Client: The target is a lysozyme from Enterobacteriaceae: MLNVERRLAACAPVEMPPRVYDALVSFTFNVGAGAACRSTLVSFIKRKQWPQACGQLTRWVYVNGVKNAGLENRRVREKAWCMKGLP

The starting nanobody, numbered sequentially along its chain, is: QVQLQESGGGTVQPGGSLKLSCSAAPEIADSIRTVGWFRQAPGQEREFVAGIYRFLAHTYYADSVKGRFTISRDNAMNAVYLQMNSVKAEDTAVYYCAAARRYGNYNRPEDYDYWGQGTQVTVSS

Predicted complex (target, then binder):
């Protein structure tokens, strides 16, 4: 079990669709568990609001207030995978 | 039935190159979160070679192959490759593909749920 998975189990102790989990792990690995656990994205996860949680991914595209193309591309891929996992 | 299948093994000269492939059966492909390559030479224990997680940017390598081998995957994680460059005699082994349904410790064989049957790589003059 990855360290980010242990951190997520503590702050978001909910069962979620497998592809939502994969996107969340990738997001958390990238931004850090502290930032992820405090995010609006994870607040939606805790309420099992999967579409809203997946939608939050594309908000996380800035480095020091400037949009980053690499992050934007990563978030688009994560969101696409997340959305494919919805009921 | 075969859930993981390696291909691309064979004989190669020292300093040469070889590319191994690992294919997952369609019924398990979407569940795979970790893929690893392991190898076993006669009289040796199985050792980790390279690993990759779904969506994570990093690839992982044993010190003995860093800079010479590259692990990669297709976009759907249906196939994983091991590009072997600058091969040495000590790379001679049976190479195994392994896959796990969880994000496990990439270098522990016991963390893997599926194993291929292995493909022989022989480095000889």

Where do they meet?

Consultant: The target site is mostly helical, spanning Met1 to Glu5, Pro18 to Phe29 and Arg74 to Lys84. All structures and binding outcomes here are computed, not measured.

Client: Round one is T34S, R54W and R102N. Only binder Arg54 has steady contacts, salt-bridging target Asp22 and resting against Trp81. Does this variant bind more tightly than the start?

Consultant: No, far less tightly, by prediction. No reliable pose emerges. Losing the salt bridge may matter, but no mutation can be singled out.

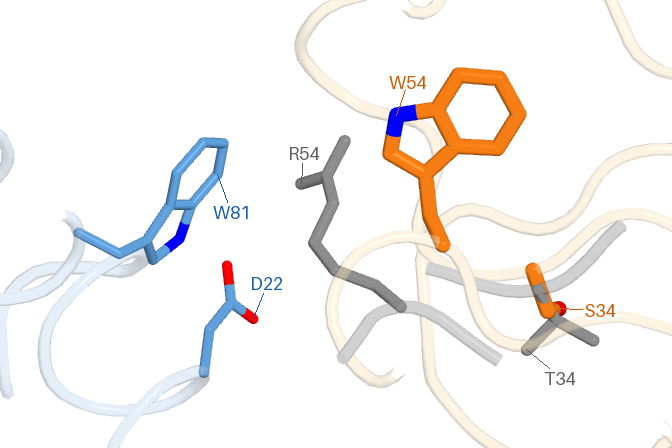
R54W and T34S with target Asp22 and Trp81, showing old side chains in gray, new in orange and target residues in blue. Throughout, dashed lines are the polar contacts of just the one model drawn; some don't hold up in repeat predictions, and the text doesn't count them.

Client: Next come R33Y, Y53M and G104M. Binder Arg33 bonds to target Asp22 and the Pro18 backbone, Tyr53 leans on target Leu2, and Gly104 grazes target Met1 and Leu2. Is binding poorer, as my colleague thinks?

Consultant: Yes, predicted binding is much poorer. The pose becomes uncertain, perhaps partly because tyrosine cannot replace arginine's charge.

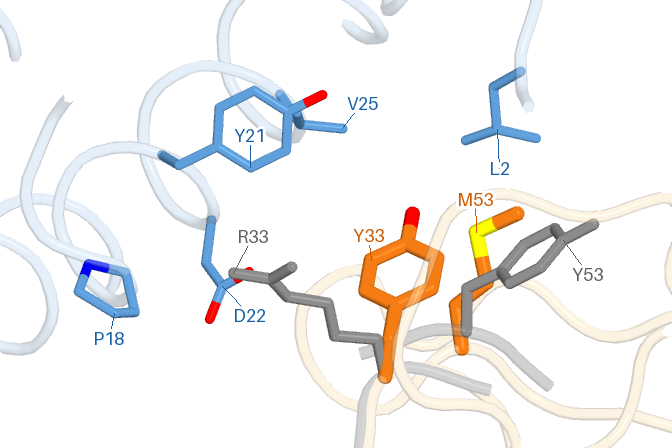
R33Y and Y53M laid onto the earlier pose, with target Leu2, Pro18 and Asp22.

Client: Should I prioritize A57D, Y60G and P109E? Binder Ala57 brushes target Arg74, Tyr60 brushes target Phe29, and Pro109 has no steady partner.

Consultant: Yes, predicted binding rises, making this the current lead. Binder Asp57 salt-bridges target Arg74, and binder Leu56 gains target Val25. The other two new residues make no steady contact, so the charge pair is a plausible, though unisolated, cause.

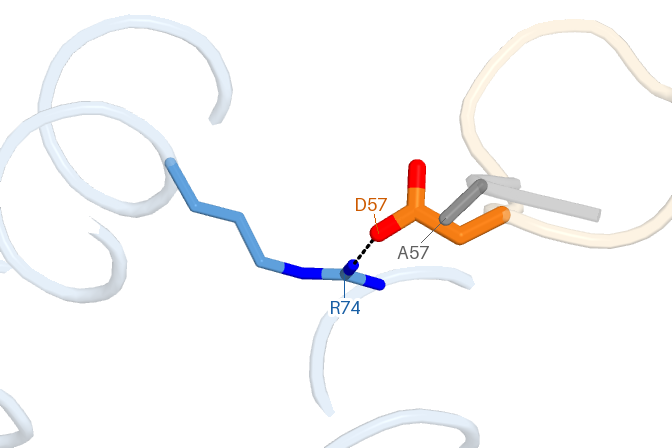
A57D with target Arg74.

Client: Binder Phe55 lies against target Asp22 and Trp81, its backbone hydrogen-bonding to Ser26. Could F55L weaken the interaction?

Consultant: Unlikely; it is predicted to strengthen it greatly, and joins the current lead. Leucine keeps those contacts and nestles against target Ser26. Binder Tyr103 gains a backbone hydrogen bond with target Met1, though binder Leu56 loses target Val25. The smaller side chain probably fits better between the helices.

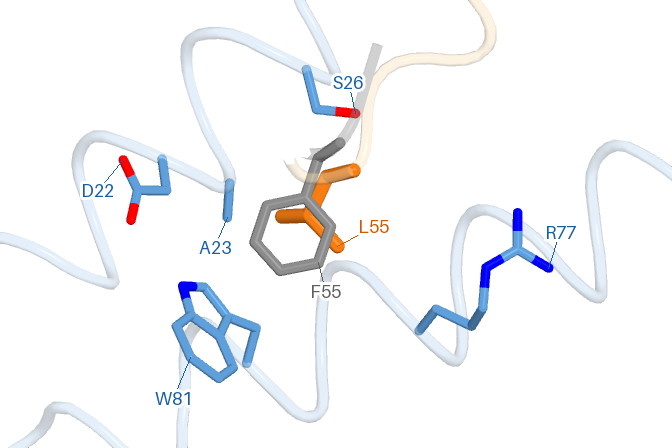
F55L with target Asp22, Ser26 and Trp81.

Client: Binder Tyr53 covers target Leu2. Say whether Y53G raises binding.

Consultant: It doesn't; it sharply lowers predicted binding. That contact disappears, as does binder Tyr103's bond to target Met1. Glycine presumably leaves the hydrophobic leucine uncovered.

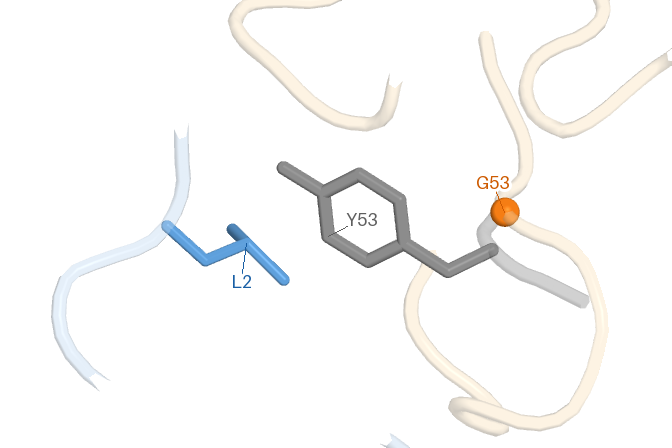
Y53G with target Leu2.

Client: Binder Arg102 has no steady target contact. Pick the word for R102F: stronger or weaker?

Consultant: Weaker, in the prediction. Phenylalanine finds no partner either, so the contacts don't explain it.

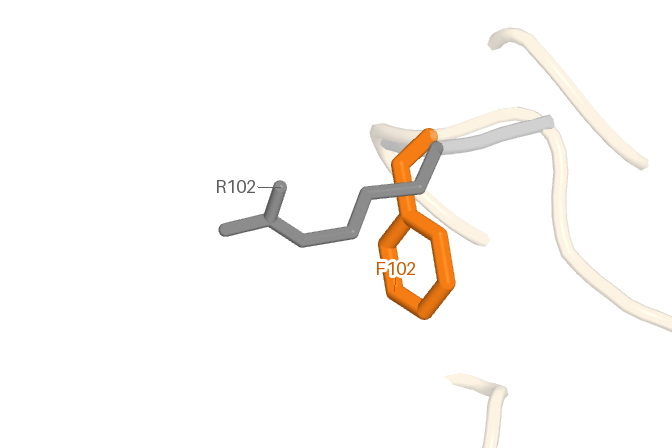
R102F, with no target residue close enough to draw.

Client: Binder Ala100 also lacks a steady contact. Does the A100S variant bind more tightly than the current lead?

Consultant: No, about as tightly, as modelled. Serine adds no lasting contact, and the current lead stays.

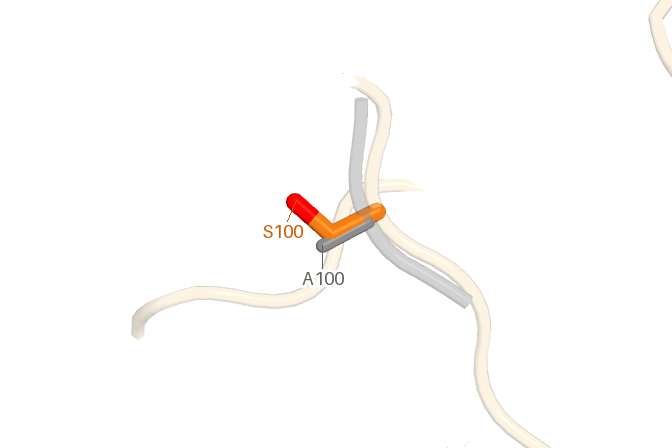
A100S, with no target residue close enough to draw.

Client: Now L56V, A100S and D111W. Of these, only binder Leu56 has steady contacts, with target Ser26 and Phe29. My colleague expects poorer binding. Your opinion?

Consultant: It is predicted to bind more strongly, and all three enter the current lead. Val56 keeps both partners and adds target Leu2 and Val25, Trp111 grazes target Met1, and Ser100 stays unengaged. Binder Leu55 trades packing against target Ser26 for Arg77. Compact valine may suit this largely hydrophobic patch, although its contribution isn't isolated.

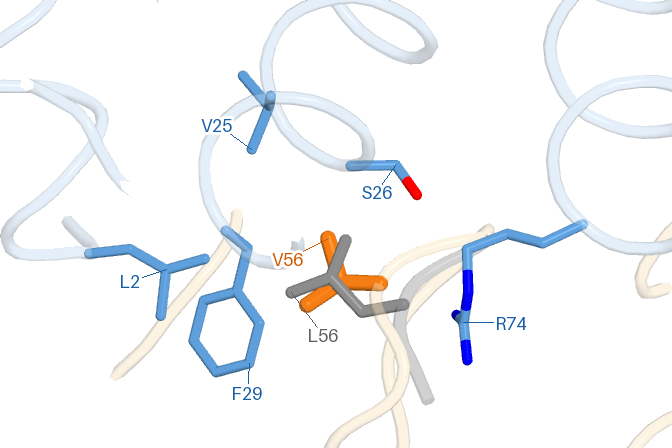
L56V with target Leu2, Val25, Ser26 and Phe29.

Client: Should I prioritize D30F, V56L and D57E? Binder Asp30 salt-bridges target Arg19 and touches Trp81, Val56 occupies that patch, and Asp57 pairs with target Arg74.

Consultant: No, predicted binding falls steeply. Phe30 keeps the packing without the salt bridge, Leu56 loses target Leu2 and Val25, and Glu57 switches to target Arg77. Binder Tyr103's bond to target Met1 also goes. Several losses probably add up.

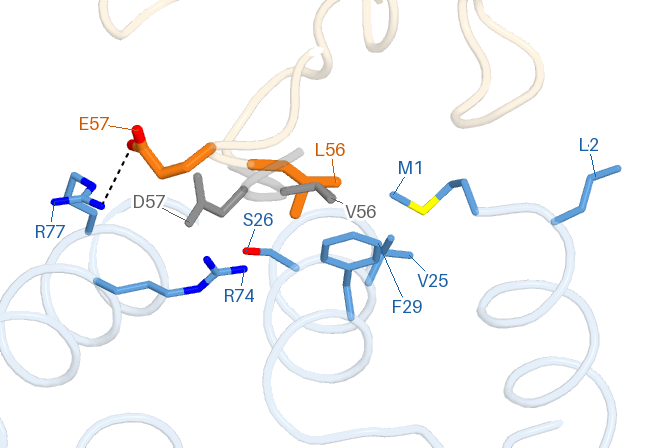
V56L and D57E with target Leu2, Val25, Phe29, Arg74 and Arg77.

Client: Could Y53R, R54L and W111Y weaken the interaction? Binder Tyr53 meets target Leu2, Arg54 now just rests on target Trp81, and Trp111 skims target Met1.

Consultant: Yes, severe weakening is predicted, with no dependable pose. Arginine may cover a leucine poorly, and leucine lacks arginine's flat cation for facing an aromatic ring.

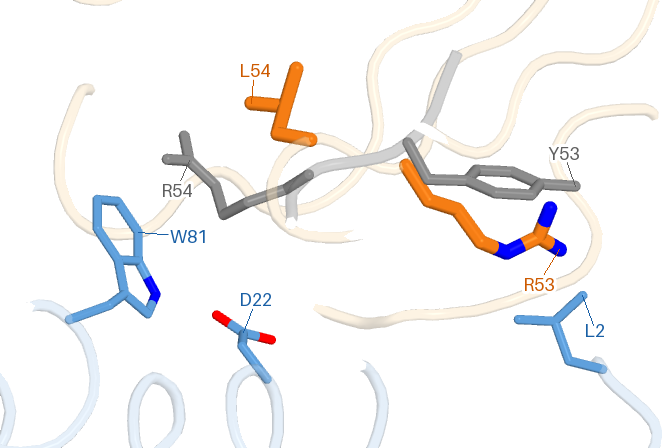
Y53R and R54L with target Leu2, Asp22 and Trp81.

Client: Binder Leu55 sits among target Asp22, Arg77, Glu78 and Trp81, with a backbone bond to Ser26. Say whether L55F raises binding.

Consultant: It doesn't; computed binding drops greatly. Phenylalanine touches target Ser26 but loses that bond and Arg77. Despite new contacts around target Met1, binder Asp30 leaves target Arg19 and Trp81. The bulky ring may shift the whole binder.

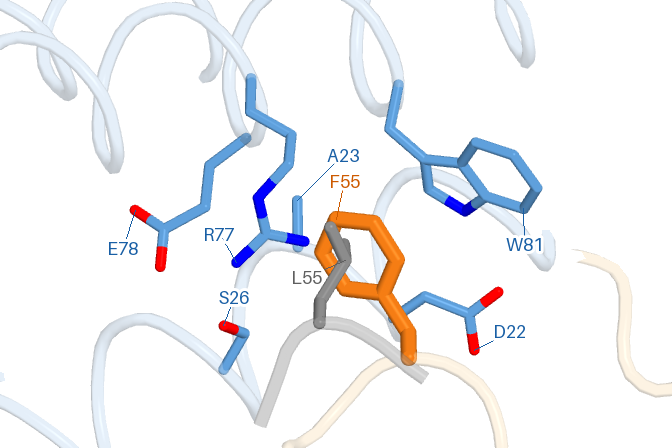
L55F with target Asp22, Ser26, Arg77, Glu78 and Trp81.

Client: Take Y53N, G104N and N105R. Binder Tyr53 covers target Leu2, Gly104 grazes target Met1 and Leu2, and Asn105 grazes Met1. Stronger or weaker?

Consultant: Much weaker, by prediction. Each replacement merely brushes target Leu2, and binder Asp30 and Leu55 lose some packing. Removing the tyrosine ring could be enough, as Y53G suggests.

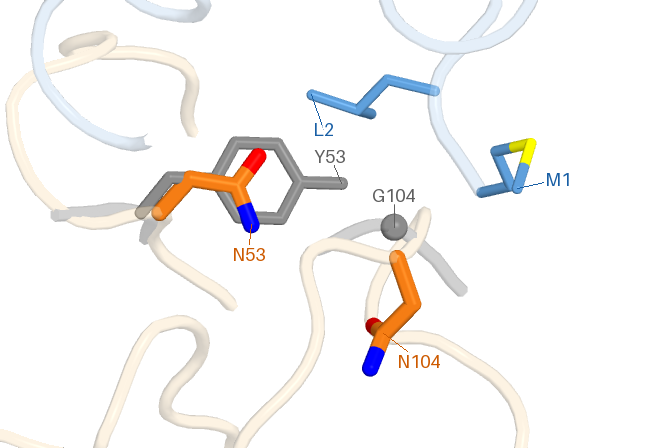
G104N and Y53N with target Met1 and Leu2.

Client: Binder Arg54 lies against target Trp81. Does the R54G variant bind more tightly than the current lead?

Consultant: No, far less tightly, as modelled. Glycine has no steady contact, and although binder Leu55 and Val56 gain packing, Asp30 and Arg33 lose some. Arginine against the aromatic ring probably steadies that side of the interface.

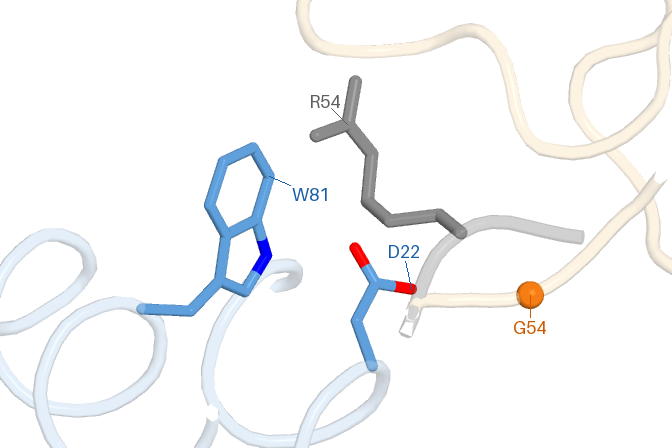
R54G with target Asp22 and Trp81.

Client: Consider Y53E, D57N and Y103K. Binder Tyr53 and Asp57 meet target Leu2 and Arg74 respectively. Tyr103 touches target Leu2, Glu5 and Val25, and hydrogen-bonds to Met1 and Asp22. Is my colleague right to expect poorer binding?

Consultant: Yes, the prediction is far poorer, without a trustworthy pose. Charges replace two rings beside hydrophobic residues and a salt bridge is removed; any of these could contribute.

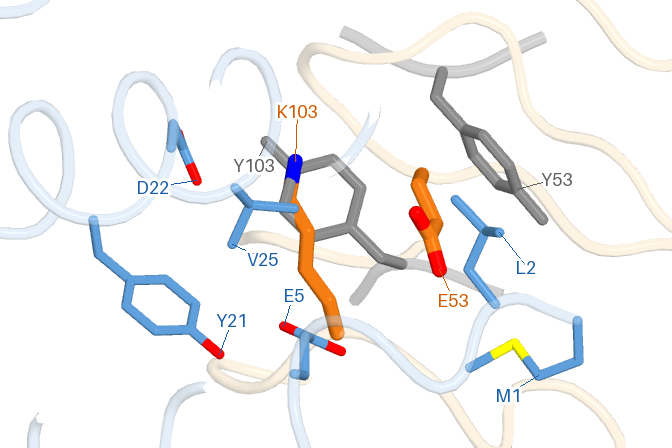
Y103K and Y53E with target Met1, Leu2, Glu5, Asp22 and Val25.

Client: Should I prioritize R33H, Y53I and D57W? Binder Arg33 engages target Pro18, Tyr21 and Asp22, while Tyr53 and Asp57 still meet target Leu2 and Arg74.

Consultant: No, expected binding plunges, and the pose is unresolved. Neither histidine nor tryptophan is likely to preserve the salt bridges, though the effects can't be separated.

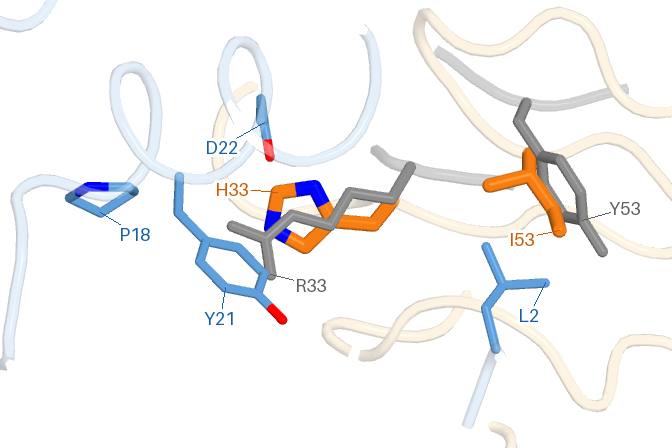
R33H and Y53I with target Leu2, Pro18, Tyr21 and Asp22.

Client: Could D30W, V56N and D57K weaken the interaction? Binder Asp30 and Asp57 pair with target Arg19 and Arg74, and Val56 sits in the hydrophobic patch.

Consultant: Yes, a large loss is predicted, with no convincing placement. Possible causes are the missing acids, a lysine facing arginine, and a polar amide in a greasy spot.

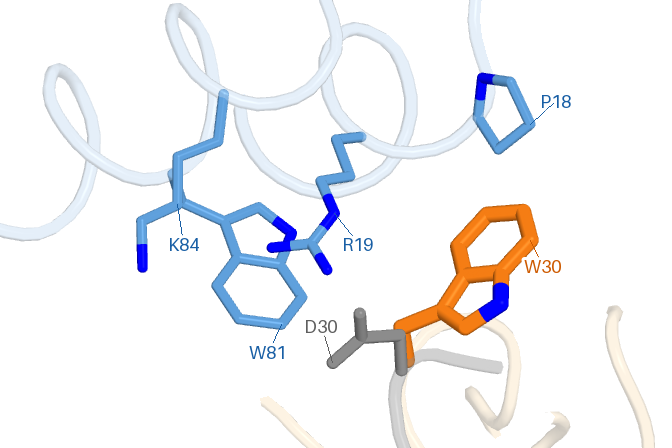
D30W with target Pro18, Arg19, Trp81 and Lys84.

Client: Say whether Y103K, G104M and N105T raise binding. Binder Tyr103 spans target Met1, Leu2, Glu5, Asp22 and Val25, while Gly104 and Asn105 skim the target's N-terminus.

Consultant: They don't; predicted binding is far lower, and no clear pose forms. Losing tyrosine's ring and hydroxyl may hurt, as may crowding at binder position 104.

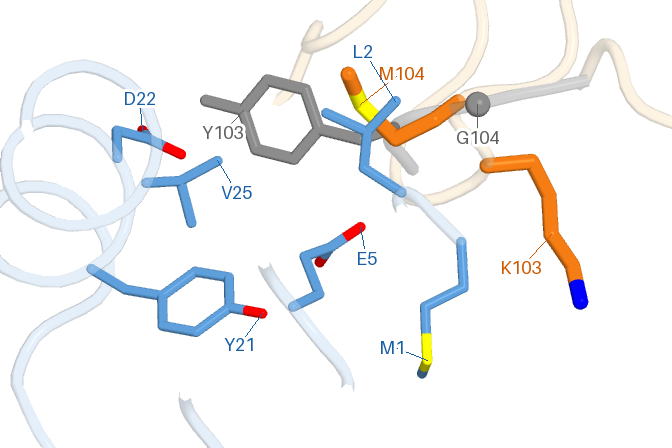
Y103K and G104M laid onto the earlier pose, with target Met1, Leu2, Glu5 and Asp22.

Client: Which design is best overall?

Consultant: The one from round eight, predicted to bind far better than the start, with a confidently modelled interface. It carries F55L, L56V, A57D, Y60G, A100S, P109E and D111W: QVQLQESGGGTVQPGGSLKLSCSAAPEIADSIRTVGWFRQAPGQEREFVAGIYRLVDHTGYADSVKGRFTISRDNAMNAVYLQMNSVKAEDTAVYYCAASRRYGNYNREEWYDYWGQGTQVTVSS

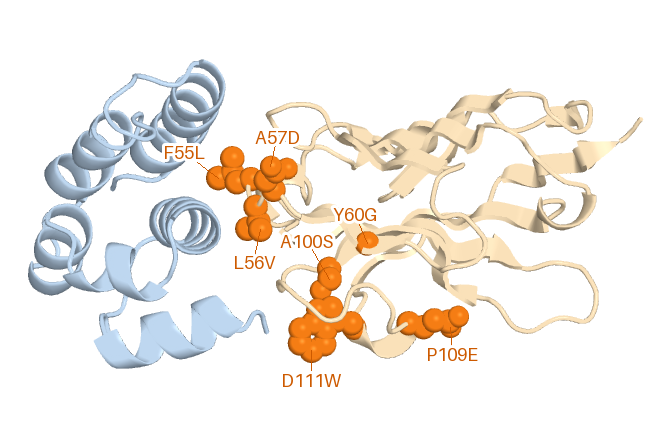
The final complex, with the target pale blue, the binder pale orange and mutated side chains as orange spheres.

Client: So what does this target want from a binder?

Consultant: The predictions favor a closely fitted CDR2 loop. Single mutations give the clearest support for binder Tyr53 over target Leu2, binder Arg54 against target Trp81, and leucine rather than phenylalanine at binder position 55. Grouped mutations suggest compact Val56 for the target's hydrophobic patch and Asp57 for target Arg74.

Around that core, also on grouped evidence, they favor binder Asp30 opposite target Arg19, binder Arg33 opposite target Asp22, and aromatic binder Tyr103 linking target Met1 and Asp22. They disfavor glycine at binder positions 53 or 54, phenylalanine at 55 or 102, and combinations that remove the charge pairs or put charged side chains in place of the interface tyrosines.